Scientist: The target is the immunity protein Imm1 from Actinosynnema, possibly a single domain of it: MVTRLRISHQRGKPILAASVAELDAAIDLISGDSARQECPSMVEITIEEDPYGHAYIDAGIGVEQGFVHLNGPDTYRTTVGDPNAAGTVLYDCCGNGEDVPAREEVPLATVHAVLAAFLAHDGLIPDDHPDLHLSPTG

The starting binder is a nanobody, numbered sequentially along its chain: QVQLAESGGGLVQPGGSLRLSCSASGGTFFIPTMGWYRQAPGKQRELVASIRMMFEGITNYADSVKGRFTISRDNVEKRVYLEMNNLKPEDTAVYYCNAKNKYGDYWGQGTQVTVSS

Structure prediction before any mutation:
Amino acid sequence: MVTRLRISHQRGKPILAASVAELDAAIDLISGDSARQECPSMVEITIEEDPYGHAYIDAGIGVEQGFVHLNGPDTYRTTVGDPNAAGTVLYDCCGNGEDVPAREEVPLATVHAVLAAFLAHDGLIPDDHPDLHLSPTG
Amino acid sequence: QVQLAESGGGLVQPGGSLRLSCSASGGTFFIPTMGWYRQAPGKQRELVASIRMMFEGITNYADSVKGRFTISRDNVEKRVYLEMNNLKPEDTAVYYCNAKNKYGDYWGQGTQVTVSS
Repeated sequence: MVTRLRISHQRGKPILAASVAELDAAIDLISGDSARQECPSMVEITIEEDPYGHAYIDAGIGVEQGFVHLNGPDTYRTTVGDPNAAGTVLYDCCGNGEDVPAREEVPLATVHAVLAAFLAHDGLIPDDHPDLHLSPTG
Repeated sequence: QVQLAESGGGLVQPGGSLRLSCSASGGTFFIPTMGWYRQAPGKQRELVASIRMMFEGITNYADSVKGRFTISRDNVEKRVYLEMNNLKPEDTAVYYCNAKNKYGDYWGQGTQVTVSS
């Protein structure tokens, strides 16, 4: 069984990605959209074959930076770039501005790596993944 | 902080219908998931239905309500609804609106639903 990520984004039908190459191409497409927008886009990423039973991701995909929020099943984890960064960065979530803590932003290459891990582990990224940290509330 | 306001509970006969409504206000935080939980006397609070507030609005239902209850949303107004049809006495409970984000869970005060002859 080949796991497919379902990537919901604001500019069209969801993108299905079954390989790292397809995933990277989807991220690049959305990054290109972000380059033409006032604020970078957010996306929702689920496992196509089991949308109800696993963790899901809300991610920001900018030109050079982004973030990942890994939601559930038991904990919330997020990327951390500069833990001392102050303030927020505005992302576009379906036409709504969402303030994201600046400390959560990482290079886009890190977003690529985390999403590849999400695909590789069928949505169950190991607790020791170096780029994900427990959310302050989780 | 985020405040949740529920409405629509009440007393109905078996086989009847109710519609619950919940709105979120007060905060500016991203809320990716909203939903409904219920708690009957002497039981643990349990998930009834949840909905993703972005994009396609992926839904999840407890097995006991599937086919009878429908969750829906207005993601601009941060509002969710629960249509409850073919109600049974075992659906009697306090129903709580829930919102989830990376900071945790937010809960409403609860609204009583009673299904009785």

Where do they meet?

Colleague: Mostly on the target's strands and adjoining loops. The binder's CDR1 lies by target Met42, Tyr56 and Asp58, CDR2 by Ser8, Glu44, Tyr52 and Cys94, and CDR3 by His69, Glu104 and Thr137. All structures and outcomes here are computed, not measured, so real binding may differ.

Scientist: Call the best design so far the reference, and build each design on it. What does K102F do in CDR3?

Colleague: Computed binding holds level, so the reference stays. The binder's Lys102 rests against target His69 and forms a salt bridge with Glu104. Phenylalanine gives up that bridge but spreads over target Leu70, Asn71, Tyr76 and Thr78, perhaps an even trade.

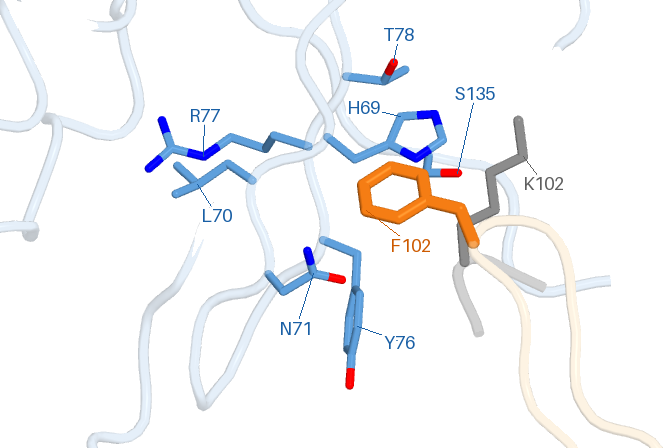
K102F near target His69, Asn71 and Tyr76, with the old side chain gray, the new one orange and target residues blue. Only one of the repeated predictions is pictured each time, with dashes for its possible hydrogen bonds; some don't hold up in repeat predictions, and the text doesn't count them.

Scientist: And F55L, in CDR2?

Colleague: Computed binding goes down sharply, and the mutation is dropped. The binder's Phe55 nestles among target Ser8, His9, Val43, Glu44 and Cys94. With leucine, no reliable complex emerges, which suggests that hydrophobicity cannot replace the broad, flat ring.

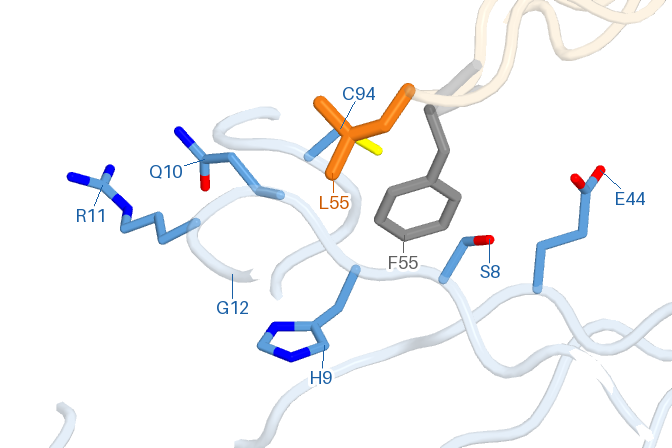
F55L beside target Ser8, His9, Glu44 and Cys94.

Scientist: What about R52L in the same loop?

Colleague: That is expected to be a much weaker binder. The binder's Arg52 lies along target Glu44 and Tyr56, whereas the leucine design has no dependable placement. A short nonpolar side chain probably makes a poor neighbor for the glutamate.

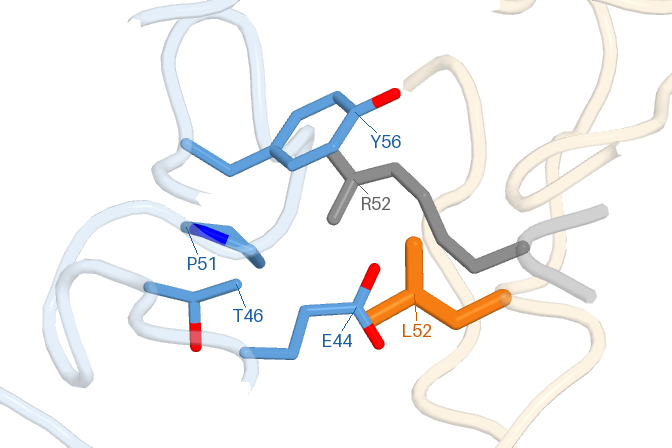
R52L with target Glu44, Thr46 and Tyr56.

Scientist: Suppose P32L in CDR1 comes together with F55V.

Colleague: Computed binding goes down steeply, leaving the docking uncertain. The binder's Pro32 only grazes target Tyr56 and Asp58, though it may shape its loop. Losing the Phe55 ring again could be enough, but the two effects cannot be separated.

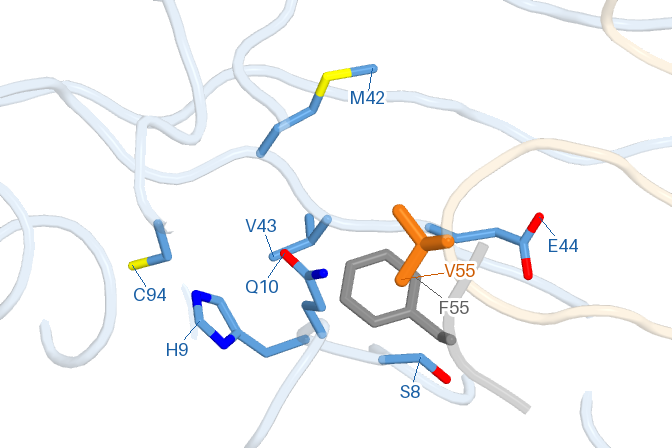
F55V among target Ser8, His9, Val43 and Cys94.

Scientist: How does Y103T fare in CDR3?

Colleague: It is expected to be a far weaker binder, with no trustworthy position on the target. The binder's Tyr103 leans on target Thr137, and threonine may lack the reach. That modest contact hardly explains so large a loss.

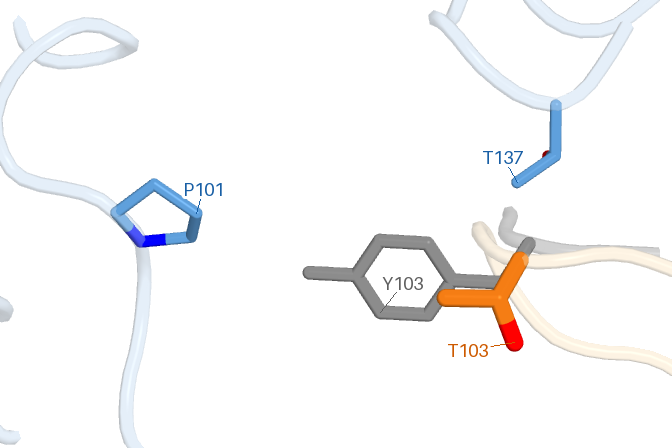
Y103T laid onto the earlier design's pose, near target Pro101 and Thr137.

Scientist: What happens with M54Y in CDR2?

Colleague: Computed binding goes up, and this becomes the reference. The binder's Met54 touches target Cys93. Tyrosine keeps that contact and extends to Asn96, so the ring plausibly covers more of this surface.

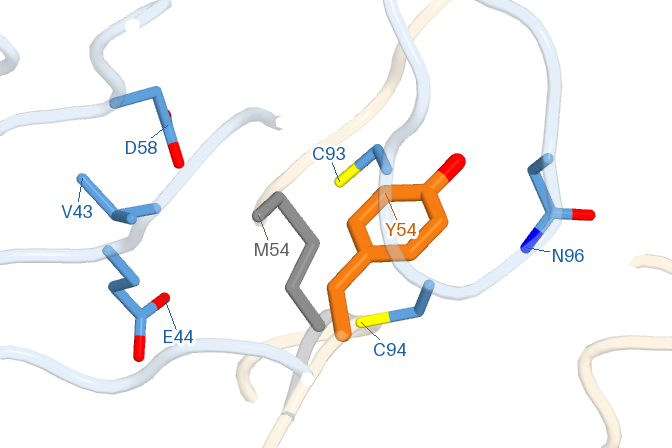
M54Y by target Cys93, Cys94 and Asn96.

Scientist: Take S50R in CDR2 along with K100V in CDR3.

Colleague: The pair is expected to be a stronger binder, and both carry forward. The binder's Ser50 has no consistent partner, while arginine reaches target Tyr52. Val100 settles against target Tyr76, which lysine only brushes. The backbone of binder Arg52 also gains a hydrogen bond to target Tyr52, although binder Glu56 comes near the like-charged target Glu44. Better contact with the tyrosines may be responsible, but neither mutation can be credited alone.

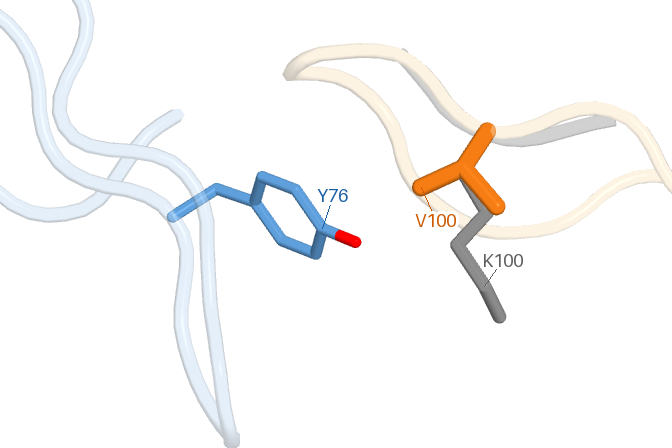
K100V next to target Tyr76.

Scientist: What of R52S with T59R, both in CDR2?

Colleague: Computed binding goes down a long way, and the complex becomes uncertain. In this reference, binder Arg52 forms a salt bridge with target Glu44 and hydrogen bonds to Tyr52 and the Pro51 backbone. Serine is too short to span them. Binder Thr59 only skims target Tyr52, and its share of the loss is unknown.

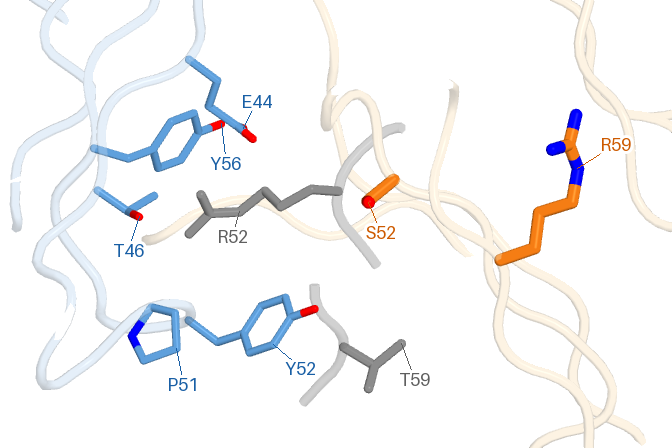
R52S and T59R around target Glu44, Pro51, Tyr52 and Tyr56.

Scientist: And T33V in CDR1 combined with Y54F?

Colleague: Computed binding is about unchanged, so neither is kept. Each removes a hydroxyl. Binder position 33 swaps its hydrogen bond to target Tyr56 for nonpolar contact, while position 54 loses one to target Glu98 and lies against Cys93 and Cys94. The salt bridge from binder Arg52 also disappears. Nonpolar contact may make up the difference.

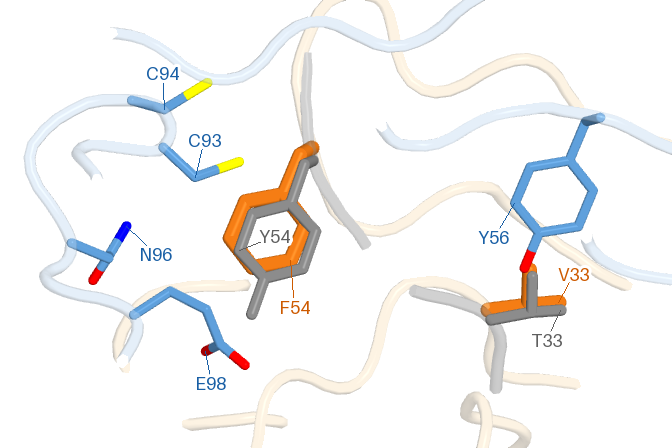
Y54F and T33V with target Tyr56, Cys93, Cys94 and Glu98.

Scientist: How about F55N?

Colleague: A much weaker binder is expected, with no convincing docking. Small, polar asparagine presumably cannot fill the space that binder Phe55 occupies between target His9, Val43, Cys93 and Cys94.

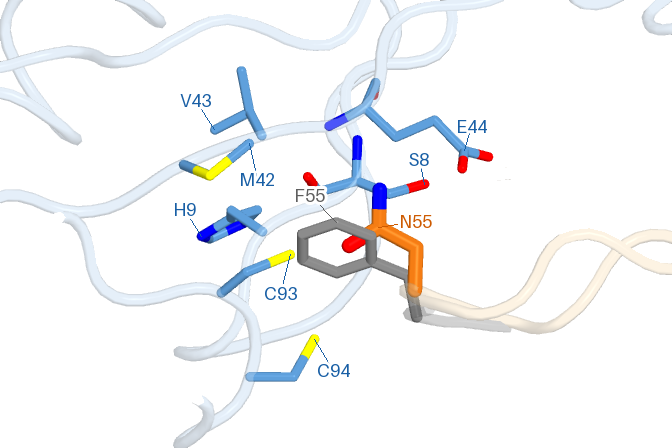
F55N laid onto the earlier design's pose, among target His9, Val43, Cys93 and Cys94.

Scientist: What if R52V and F55T come together?

Colleague: Computed binding goes down heavily, and the placement is again unreliable. These short, branched residues remove both the charge facing target Glu44 and the ring beside Cys94. Either loss might suffice.

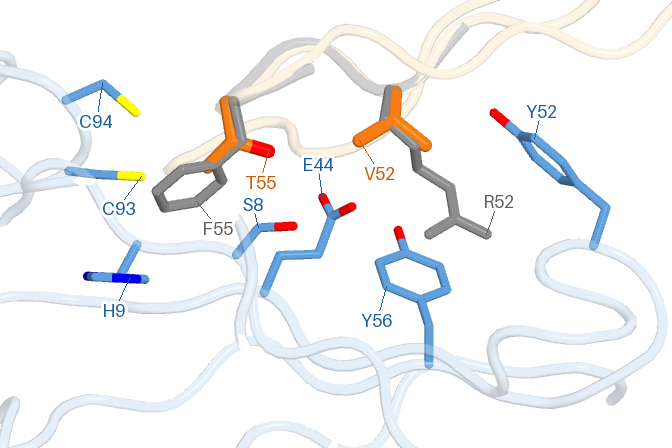
F55T and R52V laid onto the earlier design's pose, near target His9, Glu44, Tyr56 and Cys94.

Scientist: Back in CDR3, what does K102S do?

Colleague: Computed binding goes up greatly, making this the reference. Lysine's salt bridge to target Glu104 is gone, but serine hydrogen bonds to His69, and its backbone bonds to Ser135 and Thr137. Elsewhere, binder Phe29 meets target Asp99, Val100 and Pro101, and binder Glu56 no longer crowds target Glu44. A small side chain seems to let the loop seat closely, as neither lysine nor phenylalanine does.

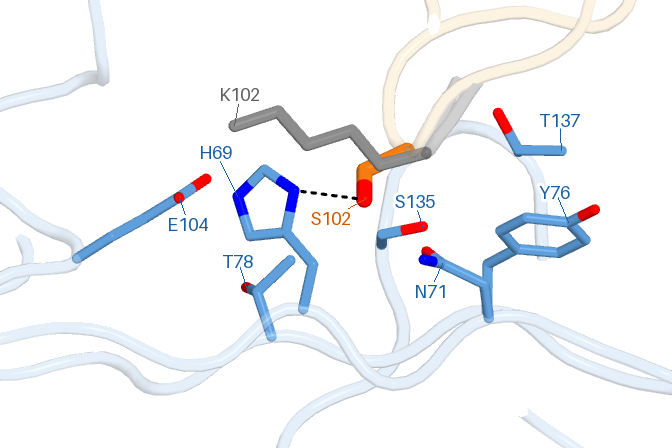
K102S with target His69, Glu104, Ser135 and Thr137.

Scientist: And Y103H next door?

Colleague: It is expected to be a far weaker binder. In the reference, binder Tyr103 hydrogen bonds to target His69, Glu104 and Thr137 and lies against Pro101 and Pro136. Histidine retains only the Glu104 bond, and binder Phe29 loses target Asp99 and Val100. Like threonine, it is probably too small for the site.

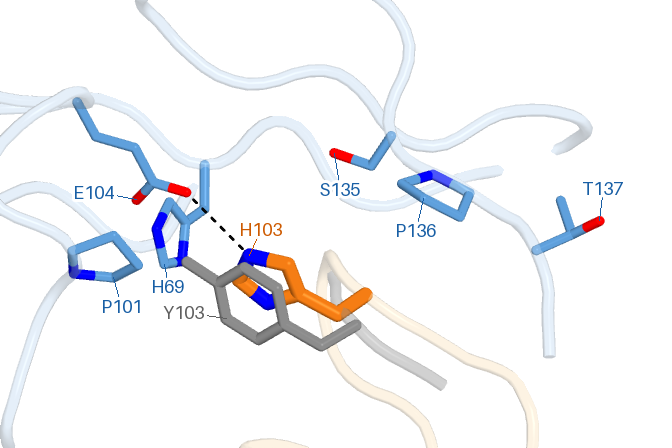
Y103H among target His69, Pro101, Glu104 and Pro136.

Scientist: What does T33K bring to CDR1?

Colleague: Computed binding goes down substantially. The binder's Thr33 hydrogen bonds to target Tyr56, which lysine scarcely reaches. Binder Phe29 and Phe30 lose contacts too. Since valine is tolerated alongside Y54F, length or charge is a likelier cause than the missing hydroxyl.

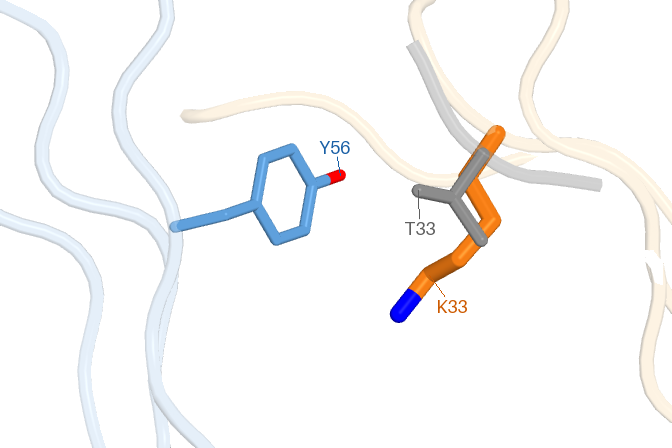
T33K beside target Tyr56.

Scientist: What about G104R in CDR3?

Colleague: The result is expected to be a much weaker binder. The backbone of binder Gly104 hydrogen bonds to target Thr137. Arginine loses that bond and only brushes Tyr76, Thr137 and Gly138. Binder Asp105 gains a bond to target Tyr76, but binder Phe29 leaves its patch, suggesting that the added bulk shifts the fit.

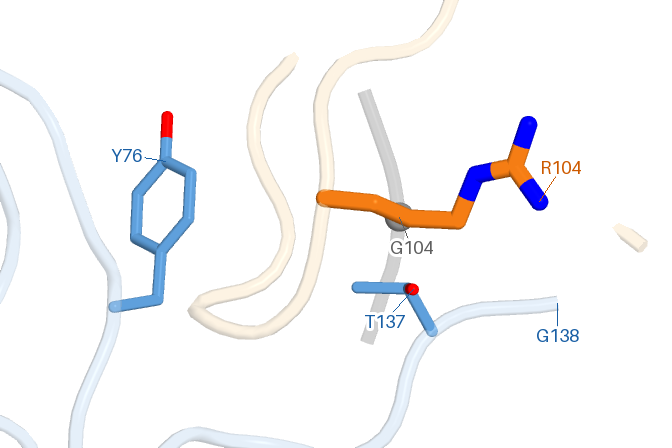
G104R near target Tyr76, Thr137 and Gly138.

Scientist: How does S102T compare?

Colleague: Computed binding barely moves, and serine stays. Threonine keeps the backbone bonds to target Ser135 and Thr137, touches Thr78, and hydrogen bonds to Ser135 in place of His69. Either small hydroxyl residue appears to fit.

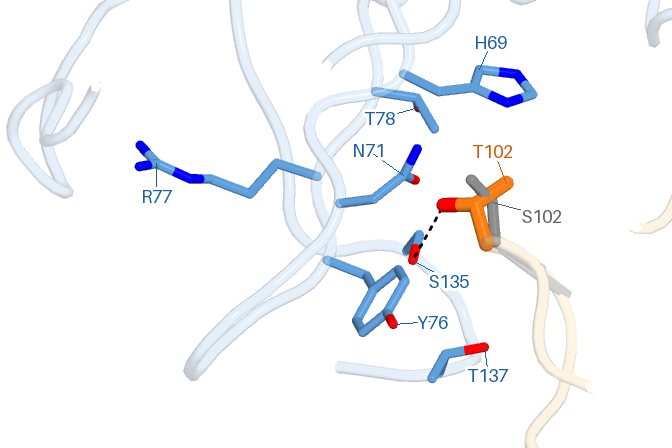
S102T with target His69, Thr78, Ser135 and Thr137.

Scientist: And R52M?

Colleague: Computed binding goes down, so arginine remains. Methionine still lies along target Glu44, Tyr52 and Tyr56 and keeps the backbone bond to Tyr52, but loses the salt bridge and side-chain hydrogen bonds. Binder Phe29 and Phe30 also shed contacts. Length seems to do part of arginine's job, with the charged tip supplying the rest.

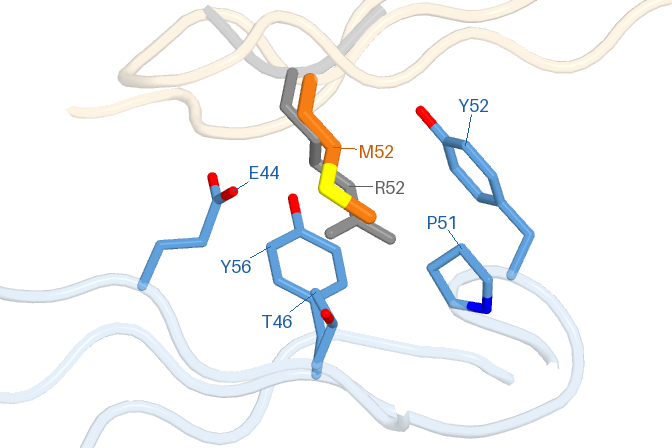
R52M along target Glu44, Pro51, Tyr52 and Tyr56.

Scientist: What does G104F do?

Colleague: This is expected to be a far weaker binder. The ring touches target Gly138, but the backbone bond to Thr137 vanishes, as do binder Phe29's contacts. Two chemically different large residues have much the same effect, pointing to a need for glycine's small size or flexibility.

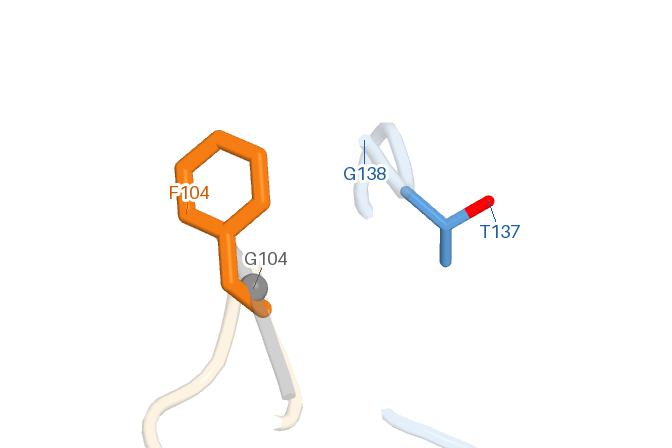
G104F by target Thr137 and Gly138.

Scientist: Which design is best overall?

Colleague: The one carrying S50R, M54Y, K100V and K102S. It is expected to be a much stronger binder than the start, with a confidently predicted interface: QVQLAESGGGLVQPGGSLRLSCSASGGTFFIPTMGWYRQAPGKQRELVARIRMYFEGITNYADSVKGRFTISRDNVEKRVYLEMNNLKPEDTAVYYCNAVNSYGDYWGQGTQVTVSS

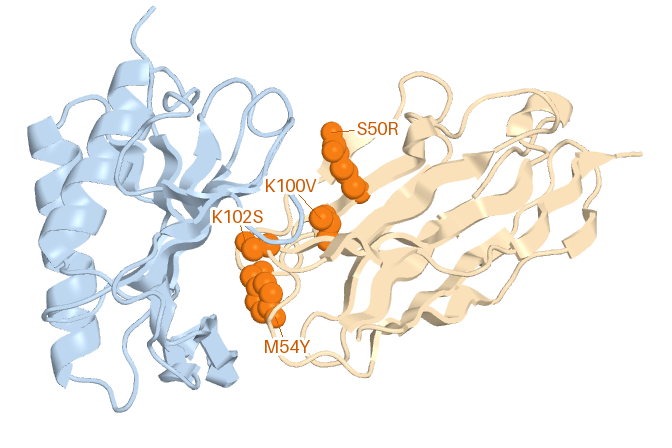
The final complex, with the target pale blue, the binder pale orange and side chains that differ from the start as orange spheres.

Scientist: So what does this target want from a binder?

Colleague: In CDR2, the predictions favor arginine at 52 facing target Glu44, phenylalanine at 55 between target His9 and Cys94, and an aromatic ring at 54 over target Cys93. Binder Arg50 and Val100, supported only as a pair, meet target Tyr52 and Tyr76.

In CDR3, they favor serine or threonine at 102, tyrosine at 103 and glycine at 104, with the backbone bonded to target Thr137. In CDR1, they favor a compact residue at 33 against target Tyr56, and a fit that keeps binder Phe29 on target Asp99 to Pro101.

They argue against shrinking binder positions 55 or 103, removing the charge at 52, and putting lysine at 33 or bulk at 104.